# Tuning a minibinder against hydroxyacylglutathione hydrolase

The target, hydroxyacylglutathione hydrolase from Histophilus somni: MLIPIPALNDNYIWVYKRENLSVIVIDIPEIAALSQFIQAQNLVIGALLITHNHRDHIGALAEFKQFYPHVHIYGPAECADQGVTQVIDAGRLIIDEYHIDVLPTGGHTAQHLSFLVDGHLFCGDTLFSAGCGRVFTGDYSQMFTSLQLLKSLPDETIVCPAHEYTLGNLAFALTTGKNKSAVQKQLEKVKKLRAENNPSLPTTLALEKQINPFLQVEGLEEFIELRKAKDMF

The starting design, a 64-residue minibinder: SRARRFFESLSEEERDELHRLLFRALQEAVREFDKSGGEEKKRYERLIETLIKLIAILIRVMAQ

The predicted pose of the binder on its target:
């Protein structure tokens, strides 16, 4: 099971489970839609994973702890004062039978983490469909390295970004001139999905390599130029 | 590849430790890249690429 639960204006709470296992939840902007979904489906939450410390990813941490007081909350050190129960860094995380790769994907925030489990990449605000996060740290080398690390994963990797930014990102991607036919085809598909209020996510790394200009840059200098162009778009 | 077979030969504990150390090495290589210029900067760029490849191979081995 893989479900993007809409939250706030454009956030997703990702809910993932393997058959016969507990649910992994990624980020917690709000509690109500999550708790309703969990109750309606008669699910058990095994863990909450936090990608970074921005308010729209941690906003309901206190409420989550009240609703689910026995569930461990894993997050980066930048979230230590926000109510995570387990501070983690890059490496392996084992929760029940889940084997999770915790990837250091800083740049948007200094200690942003992405989570890879069962071929599913929960990449928060580092990688979007047809885009990437803003570099609020100013550390473009870190962000570029983070994106290159994610690009190195298998092509079949299912990509689960935290925001519904795909339409705006595709509009920008068209201005770059790279793979214009593929970008335009995807834009037409996503327009139909969004007109029906359907998610544009998840995506795949294979597709993103064809439509995402931030995965197509040839080096750090081009990345910096492209990210600054997107910021002014 | 030889790197893949070597990683497969390690214990689970050894792979977990190597995984953690490779990420730390990657982060340090990026810091050194930022401090450097000229040919040294290109050397760190190649090192970063190599570390990413090793991490990707190790992740695939650990997923089996």
């Amino acid at each position: 099971m893989l479900i993007p639960i809409p939250a706030l204006n454009d956030n997703y709470i990702w809910v993932y489970k393997r058959e016969n296992l507990s649910v992994i939840v990624i980020d917690i902007p709000e509690i109500a839609a999550l708790s309703q979904f969990i109750q309606a489906q008669n699910l058990v939450i095994g863990a909450l994973l936090i990608t970074h410390n921005h308010r729209d990813h941690i906003g309901a941490l206190a409420e989550f702890k009240q609703f689910y007081p026995h569930v461990h909350i894993y997050g980066p050190a930048e979230c230590a004062d926000q109510g995570v129960t387990q501070v983690i860094d890059a490496g392996r995380l084992i929760i029940d039978e889940y084997h999770i790769d915790v990837l250091p994907t800083g740049g948007h925030t200094a200690q942003h983490l992405s989570f890879l489990v069962d071929g599913h990449l929960f990449c928060g605000d580092t990688l979007f469909s047809a885009g990437c996060g803003r570099v609020f740290t100013g550390d473009y080398s870190q962000m570029f390295t983070s994106l290159q690390l994610l690009k190195s994963l298998p092509d079949e990797t299912i990509v689960c970004p935290a925001h519904e930014y795909t339409l705006g990102n595709l509009a920008f991607a068209l201005t770059t001139g790279k793979n214009k036919s593929a970008v335009q085809k995807q834009l037409e598909k996503v327009k139909k999905l969004r007109a029906e209020n359907n998610p544009s996510l998840p995506t795949t790394l294979a597709l993103e390599k064809q439509i995402n200009p931030f995965l197509q840059v040839e080096g750090l200098e081009e990345f910096i130029e492209l990210r600054k162009a997107k910021d002014m778009f | 590849s030889r790197a893949r077979r070597f990683f497969e030969s390690l214990s689970e504990e050894e792979r977990d430790e190597l995984h953690r150390l490779l990420f730390r090495a990657l982060q340090e290589a990026v810091r050194e890249f930022d401090k450097s210029g000229g040919e040294e900067k290109k050397r760190y760029e190649r090192l970063i690429e190599t570390l990413i490849k090793l991490i990707a191979i190790l992740i695939r081995v650990m997923a089996q």

The site spans the target's strands (G91, R92, D101, L103, P104), a helical face (S141, Q142, T145, Q148, L149, S152), nearby loops (A90, D139, L153, P154) and L220. It mixes nonpolar patches with polar and charged groups.

The binder's helix 2 runs from D16 and H19, over the strands, through F23, L26 and V30 to F33 and D34, near the target's L220 and S141. Helix 3 adds I52, I55, A56, I59, R60 and M62.

All structures and outcomes here are computed predictions, untested in the laboratory. Each variant is built on and compared with the working design, the best one so far.

## 1. Q27I/I59V

With Q27I/I59V, predicted affinity falls sharply. On helix 2, Q27 only grazes the target's P104, whereas I27 rests against L103 and P104. On helix 3, the shorter V59 meets P154 instead of D101 and L153. The whole binder sits differently, and neither swap can be blamed separately.

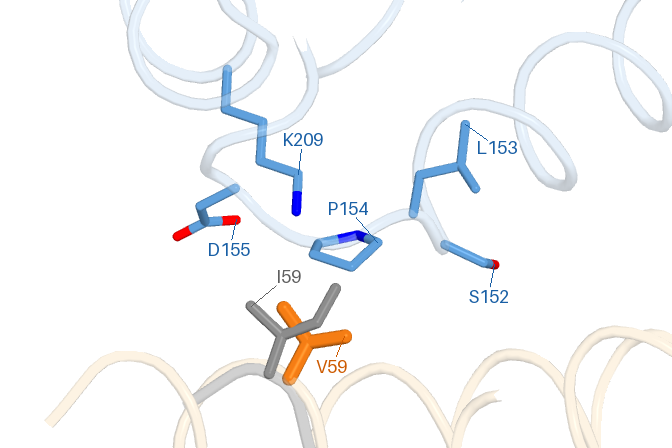
I59V near target S152, L153 and P154, with the old binder laid onto the new pose (old side chain gray, new orange, target residues blue). Throughout, dashed lines are the polar contacts of just the one model drawn; the discussion ignores those that don't recur across predictions.

## 2. F23Y/I52Q

F23Y/I52Q brings a large fall in predicted affinity. Beforehand, the binder's F23 covers the target's A90, L103, P104 and L149, while I52 lies against Q148 and L149. Afterward, the binder cannot be placed reliably. Both swaps add polarity at largely nonpolar contacts, but this pair alone cannot show which matters.

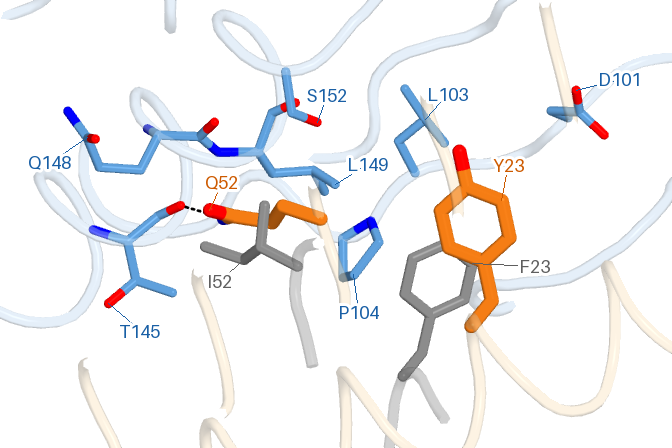
F23Y/I52Q with target L103, P104, Q148 and L149.

## 3. D34T

D34T leaves predicted affinity essentially unchanged, and is not kept. The binder's D34 hydrogen-bonds to the target's S141 but sits near another negative charge, D139. Neutral threonine hardly reaches either, so relief from repulsion may be offset by the lost bond.

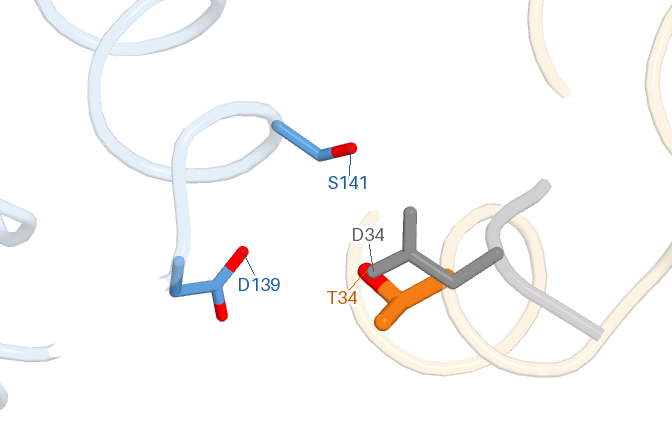
D34T beside target D139 and S141.

## 4. A56N

Predicted affinity falls steeply with A56N. The small A56 on helix 3 sits against the target's S152, and with asparagine no dependable binding arrangement emerges. The helix may approach too closely here to accommodate a larger side chain.

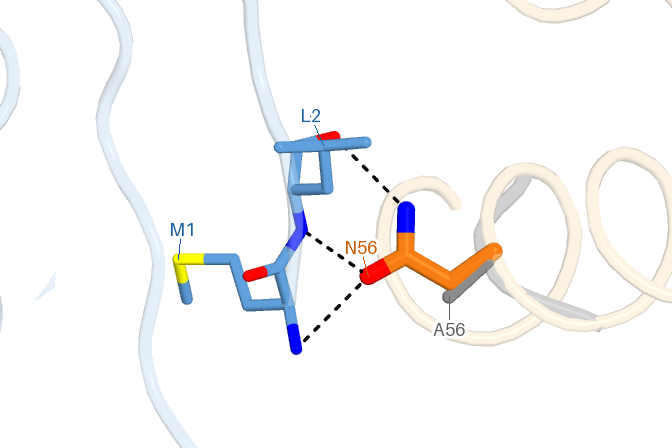
A56N with target M1 and L2, the old binder laid onto the new pose.

## 5. F23Q

With F23Q, predicted affinity rises, and this variant becomes the working design. Glutamine keeps the ring's contacts with the target's A90 and P104 but gives up L103 and L149, while the binder's Q27 settles against P104. These contacts do not readily explain the gain.

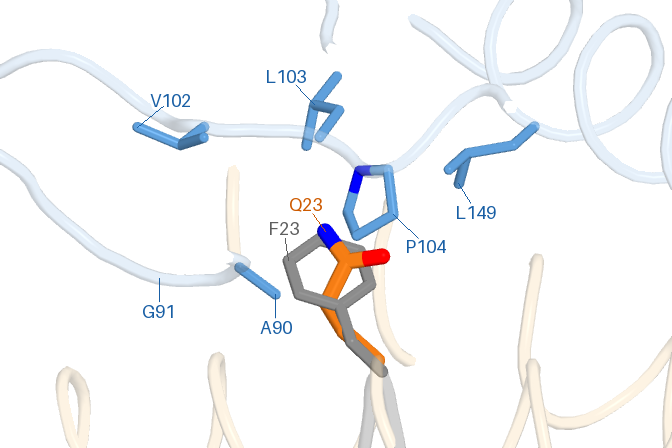
F23Q among target A90, L103, P104 and L149.

## 6. V30H

V30H makes predicted affinity fall a long way. Valine on helix 2 touches the target's S141 and T145; histidine hydrogen-bonds to D139, S141 and the backbone of Q142. Elsewhere, however, the binder's D16 loses a salt bridge to R92, H19 its packing against D101, and I59 its contact with L153. Fitting the rigid ring may disturb the rest of the interface.

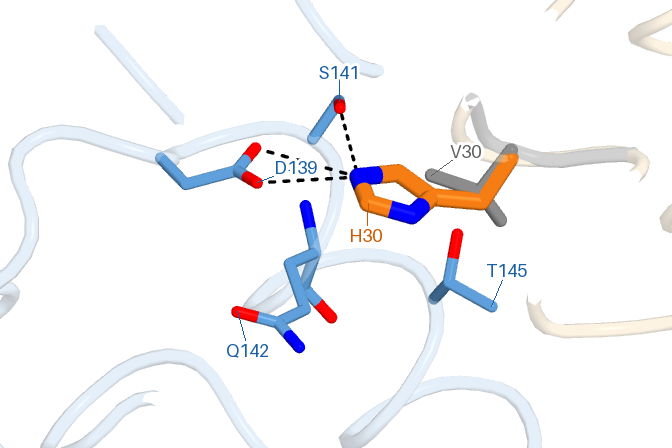
V30H with target D139, S141, Q142 and T145.

## 7. A56L

A56L produces a steep fall in predicted affinity. Where alanine fits against the target's S152, leucine leaves the binder's placement uncertain. A polar and a nonpolar replacement have now both fared badly, which suggests that size is the problem.

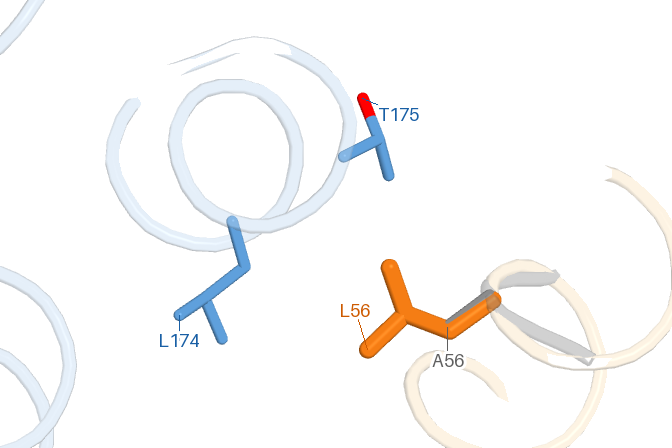
A56L with target L174 and T175, the old binder laid onto the new pose.

## 8. F33H

Predicted affinity falls with F33H. Phenylalanine on helix 2 leans on the target's L220, whereas histidine hydrogen-bonds to S141. The binder's V30 and D34 both lose their own contacts with that serine. The swap seems to surrender nonpolar packing for a partner already in use.

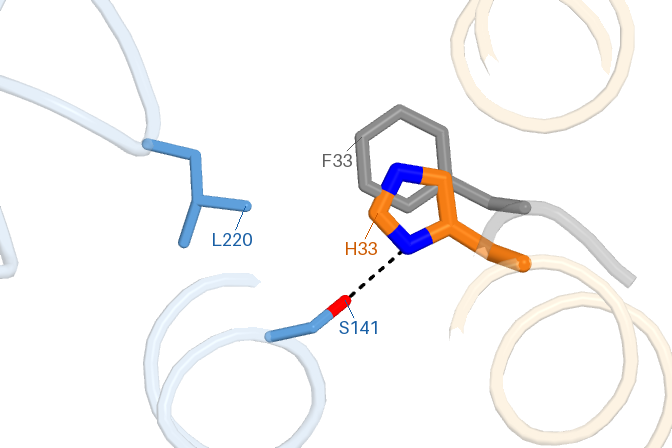
F33H near target S141 and L220.

## 9. I52W

After I52W, predicted affinity falls sharply. Isoleucine on helix 3 nestles against the target's Q148 and L149, but the tryptophan variant has no trustworthy pose. Its large ring is probably too bulky here, even though it is hydrophobic.

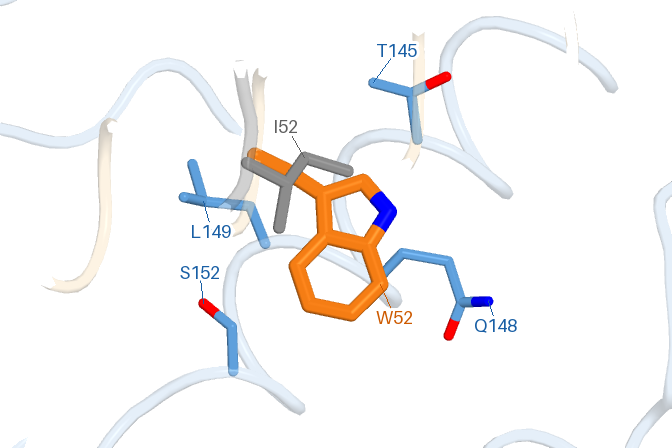
I52W with target T145, Q148, L149 and S152.

## 10. D34N

Predicted affinity holds steady with D34N, so the working design keeps aspartate. Asparagine retains the hydrogen bond to the target's S141 and replaces the repulsion from D139 with another bond, while the binder's V30 loses touch with S141. The local chemistry looks favorable, yet brings no clear gain in this variant.

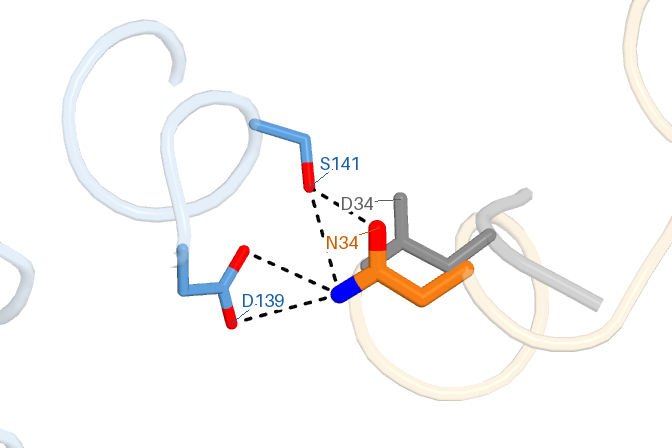
D34N beside target D139 and S141.

## 11. R60L

With R60L, predicted affinity falls. Both side chains reach from helix 3 to the target's P154, but the binder's I52 loses contact with L149. Arginine may help seat the helix, perhaps through the bond to the target's S152 backbone seen in the starting design, which a leucine side chain cannot make.

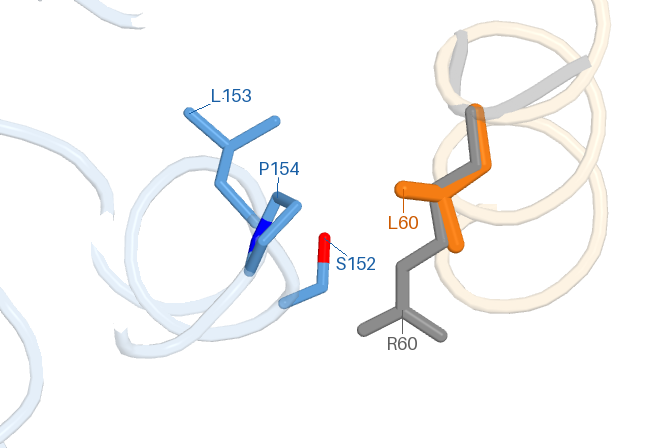
R60L near target S152, L153 and P154.

## 12. Q23Y

Q23Y makes predicted affinity rise and joins the working design. Tyrosine keeps the target's A90 and P104, adds G91, L103 and L149, and both touches and hydrogen-bonds to D101. A ring with a polar tip appears to suit this nonpolar patch with its acidic edge.

This sequence differs from variant 2 only at binder position 52, so that earlier fall can now be traced to I52Q.

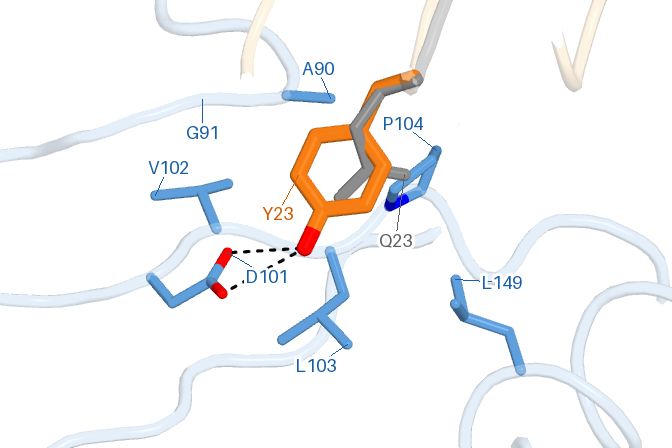
Q23Y among target A90, G91, D101, L103, P104 and L149.

## 13. I52M/M62E

A large fall in predicted affinity follows I52M/M62E, both on helix 3. M52 keeps the target's Q148 and L149 and adds T145. E62 turns a packing contact with R92 into a salt bridge, but brings negative charge near D101, and the binder's Y23 loses its bond to D101 and its contact with L149. Repulsion is a plausible cause, though the swaps are not tested apart.

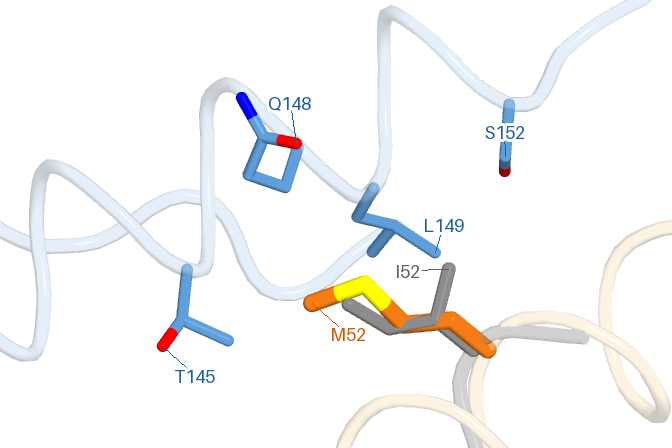
I52M with target T145, Q148, L149 and S152.

## 14. Q27F

Q27F leaves predicted affinity about level and is set aside. Glutamine touches the target's P104, and phenylalanine extends to Q142 and T145 as well. The binder's R31 gains a salt bridge with D139, but H19 and Y23 both lose hydrogen bonds to D101. The gains and losses may cancel.

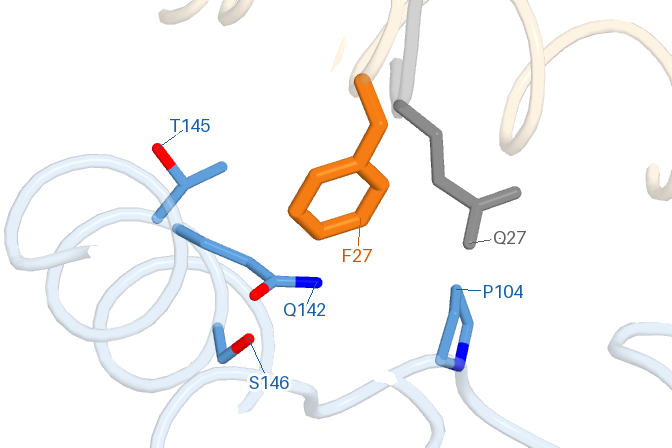
Q27F near target P104, Q142 and T145.

## 15. D34N

With D34N, now alongside Y23, predicted affinity rises slightly, and the swap is carried forward. As before, the neutral amide hydrogen-bonds to the target's D139 and S141 and removes a pairing of like charges. Given the level result in variant 10, the benefit seems small and may depend on the rest of the binder.

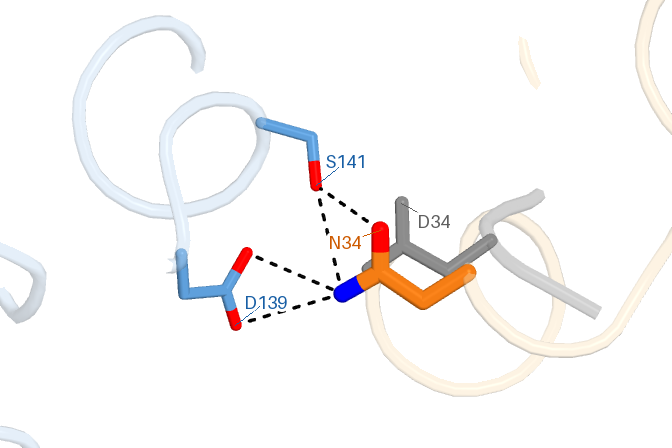
D34N with target D139 and S141.

## 16. Y23L/V30Q

Y23L/V30Q gives a slight rise in predicted affinity, and both swaps enter the working design. L23 retains the target's A90, L103 and P104 but lets go of G91, D101 and L149. Where V30 rested against Q142 and T145, Q30 hydrogen-bonds to S141 and T145 and still touches Q142. Flexible glutamine may fit this polar face more easily than histidine did, although neither swap can take the credit alone.

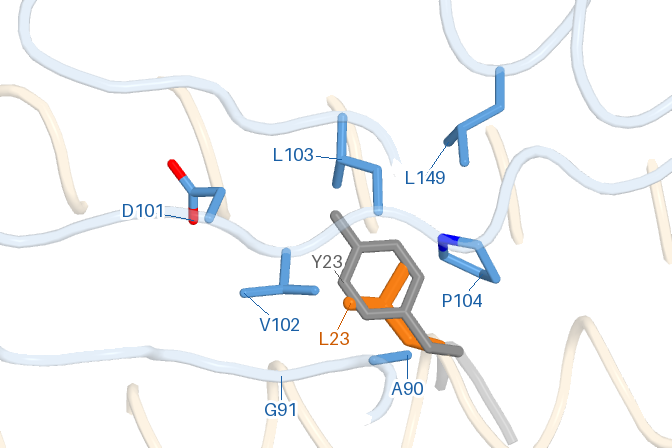
Y23L among target A90, D101, L103, P104 and L149.

## 17. L26Y/N34L

Predicted affinity falls slightly with L26Y/N34L. Y26 keeps leucine's contacts with the target's T145 and L149, adding P104 and hydrogen bonds to the backbone of T145 and S146. L34 merely rests against D139, losing asparagine's bonds, and the binder's Q30 loses its bond to S141. Those losses may outweigh the additions, but the two effects are not separated.

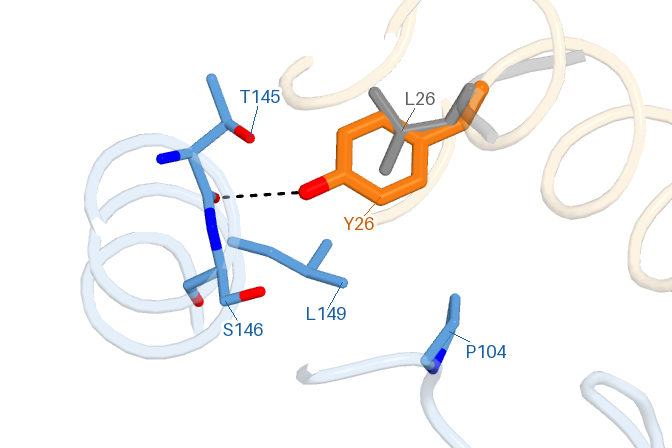
L26Y near target P104, T145, S146 and L149.

## 18. L23Q

L23Q makes little difference to predicted affinity, so leucine stays. Glutamine still touches the target's A90, trading contacts with L103 and P104 for a hydrogen bond to the backbone of V102. The exchange appears roughly even.

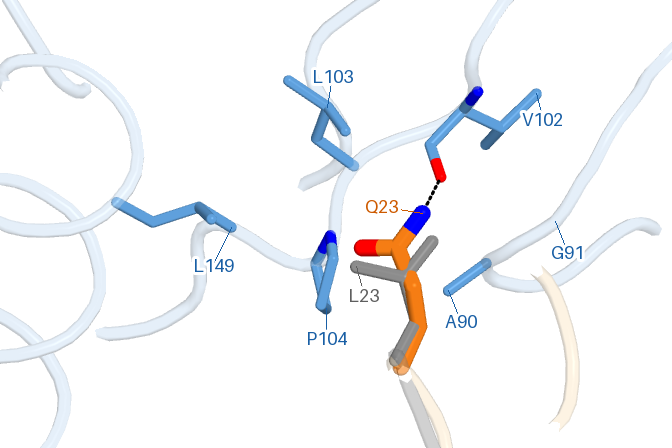
L23Q among target A90, V102, L103 and P104.

## The final design and what the target wants

The best design overall is variant 16: SRARRFFESLSEEERDELHRLLLRALQEAQREFNKSGGEEKKRYERLIETLIKLIAILIRVMAQ

It carries F23L/V30Q/D34N relative to the start. Its predicted affinity is far higher, and its interface is modelled with confidence.

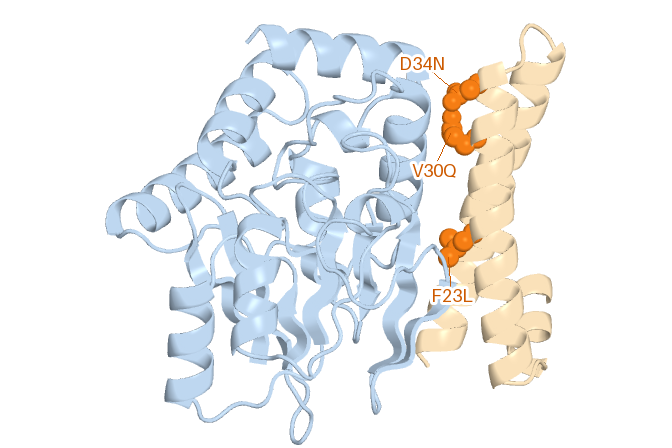
The final complex, with the target pale blue, the binder pale orange and side chains that differ from the start as orange spheres.

On the binder's helix 2, the predictions favor polar contacts at both ends. D16 pairs with the target's R92 and H19 with D101, while the neutral amides Q30 and N34 bond to the patch formed by D139, S141 and T145. Nonpolar L26 and F33 cover the target's L149 and L220, respectively. Binder position 23 is comparatively tolerant: glutamine, tyrosine and leucine each serve, through different contacts.

On helix 3, the predictions favor the starting residues: moderately sized hydrophobic side chains at 52, 55 and 59, a small alanine at 56 against the target's S152, arginine at 60 and methionine at 62.

They argue against enlarging binder position 56, placing glutamine or tryptophan at 52, histidine at 30 or 33, or leucine at 60, and more tentatively against negative charge near the target's D101. A new hydrogen bond or extra packing is no guarantee of higher predicted affinity, especially when contacts elsewhere are given up.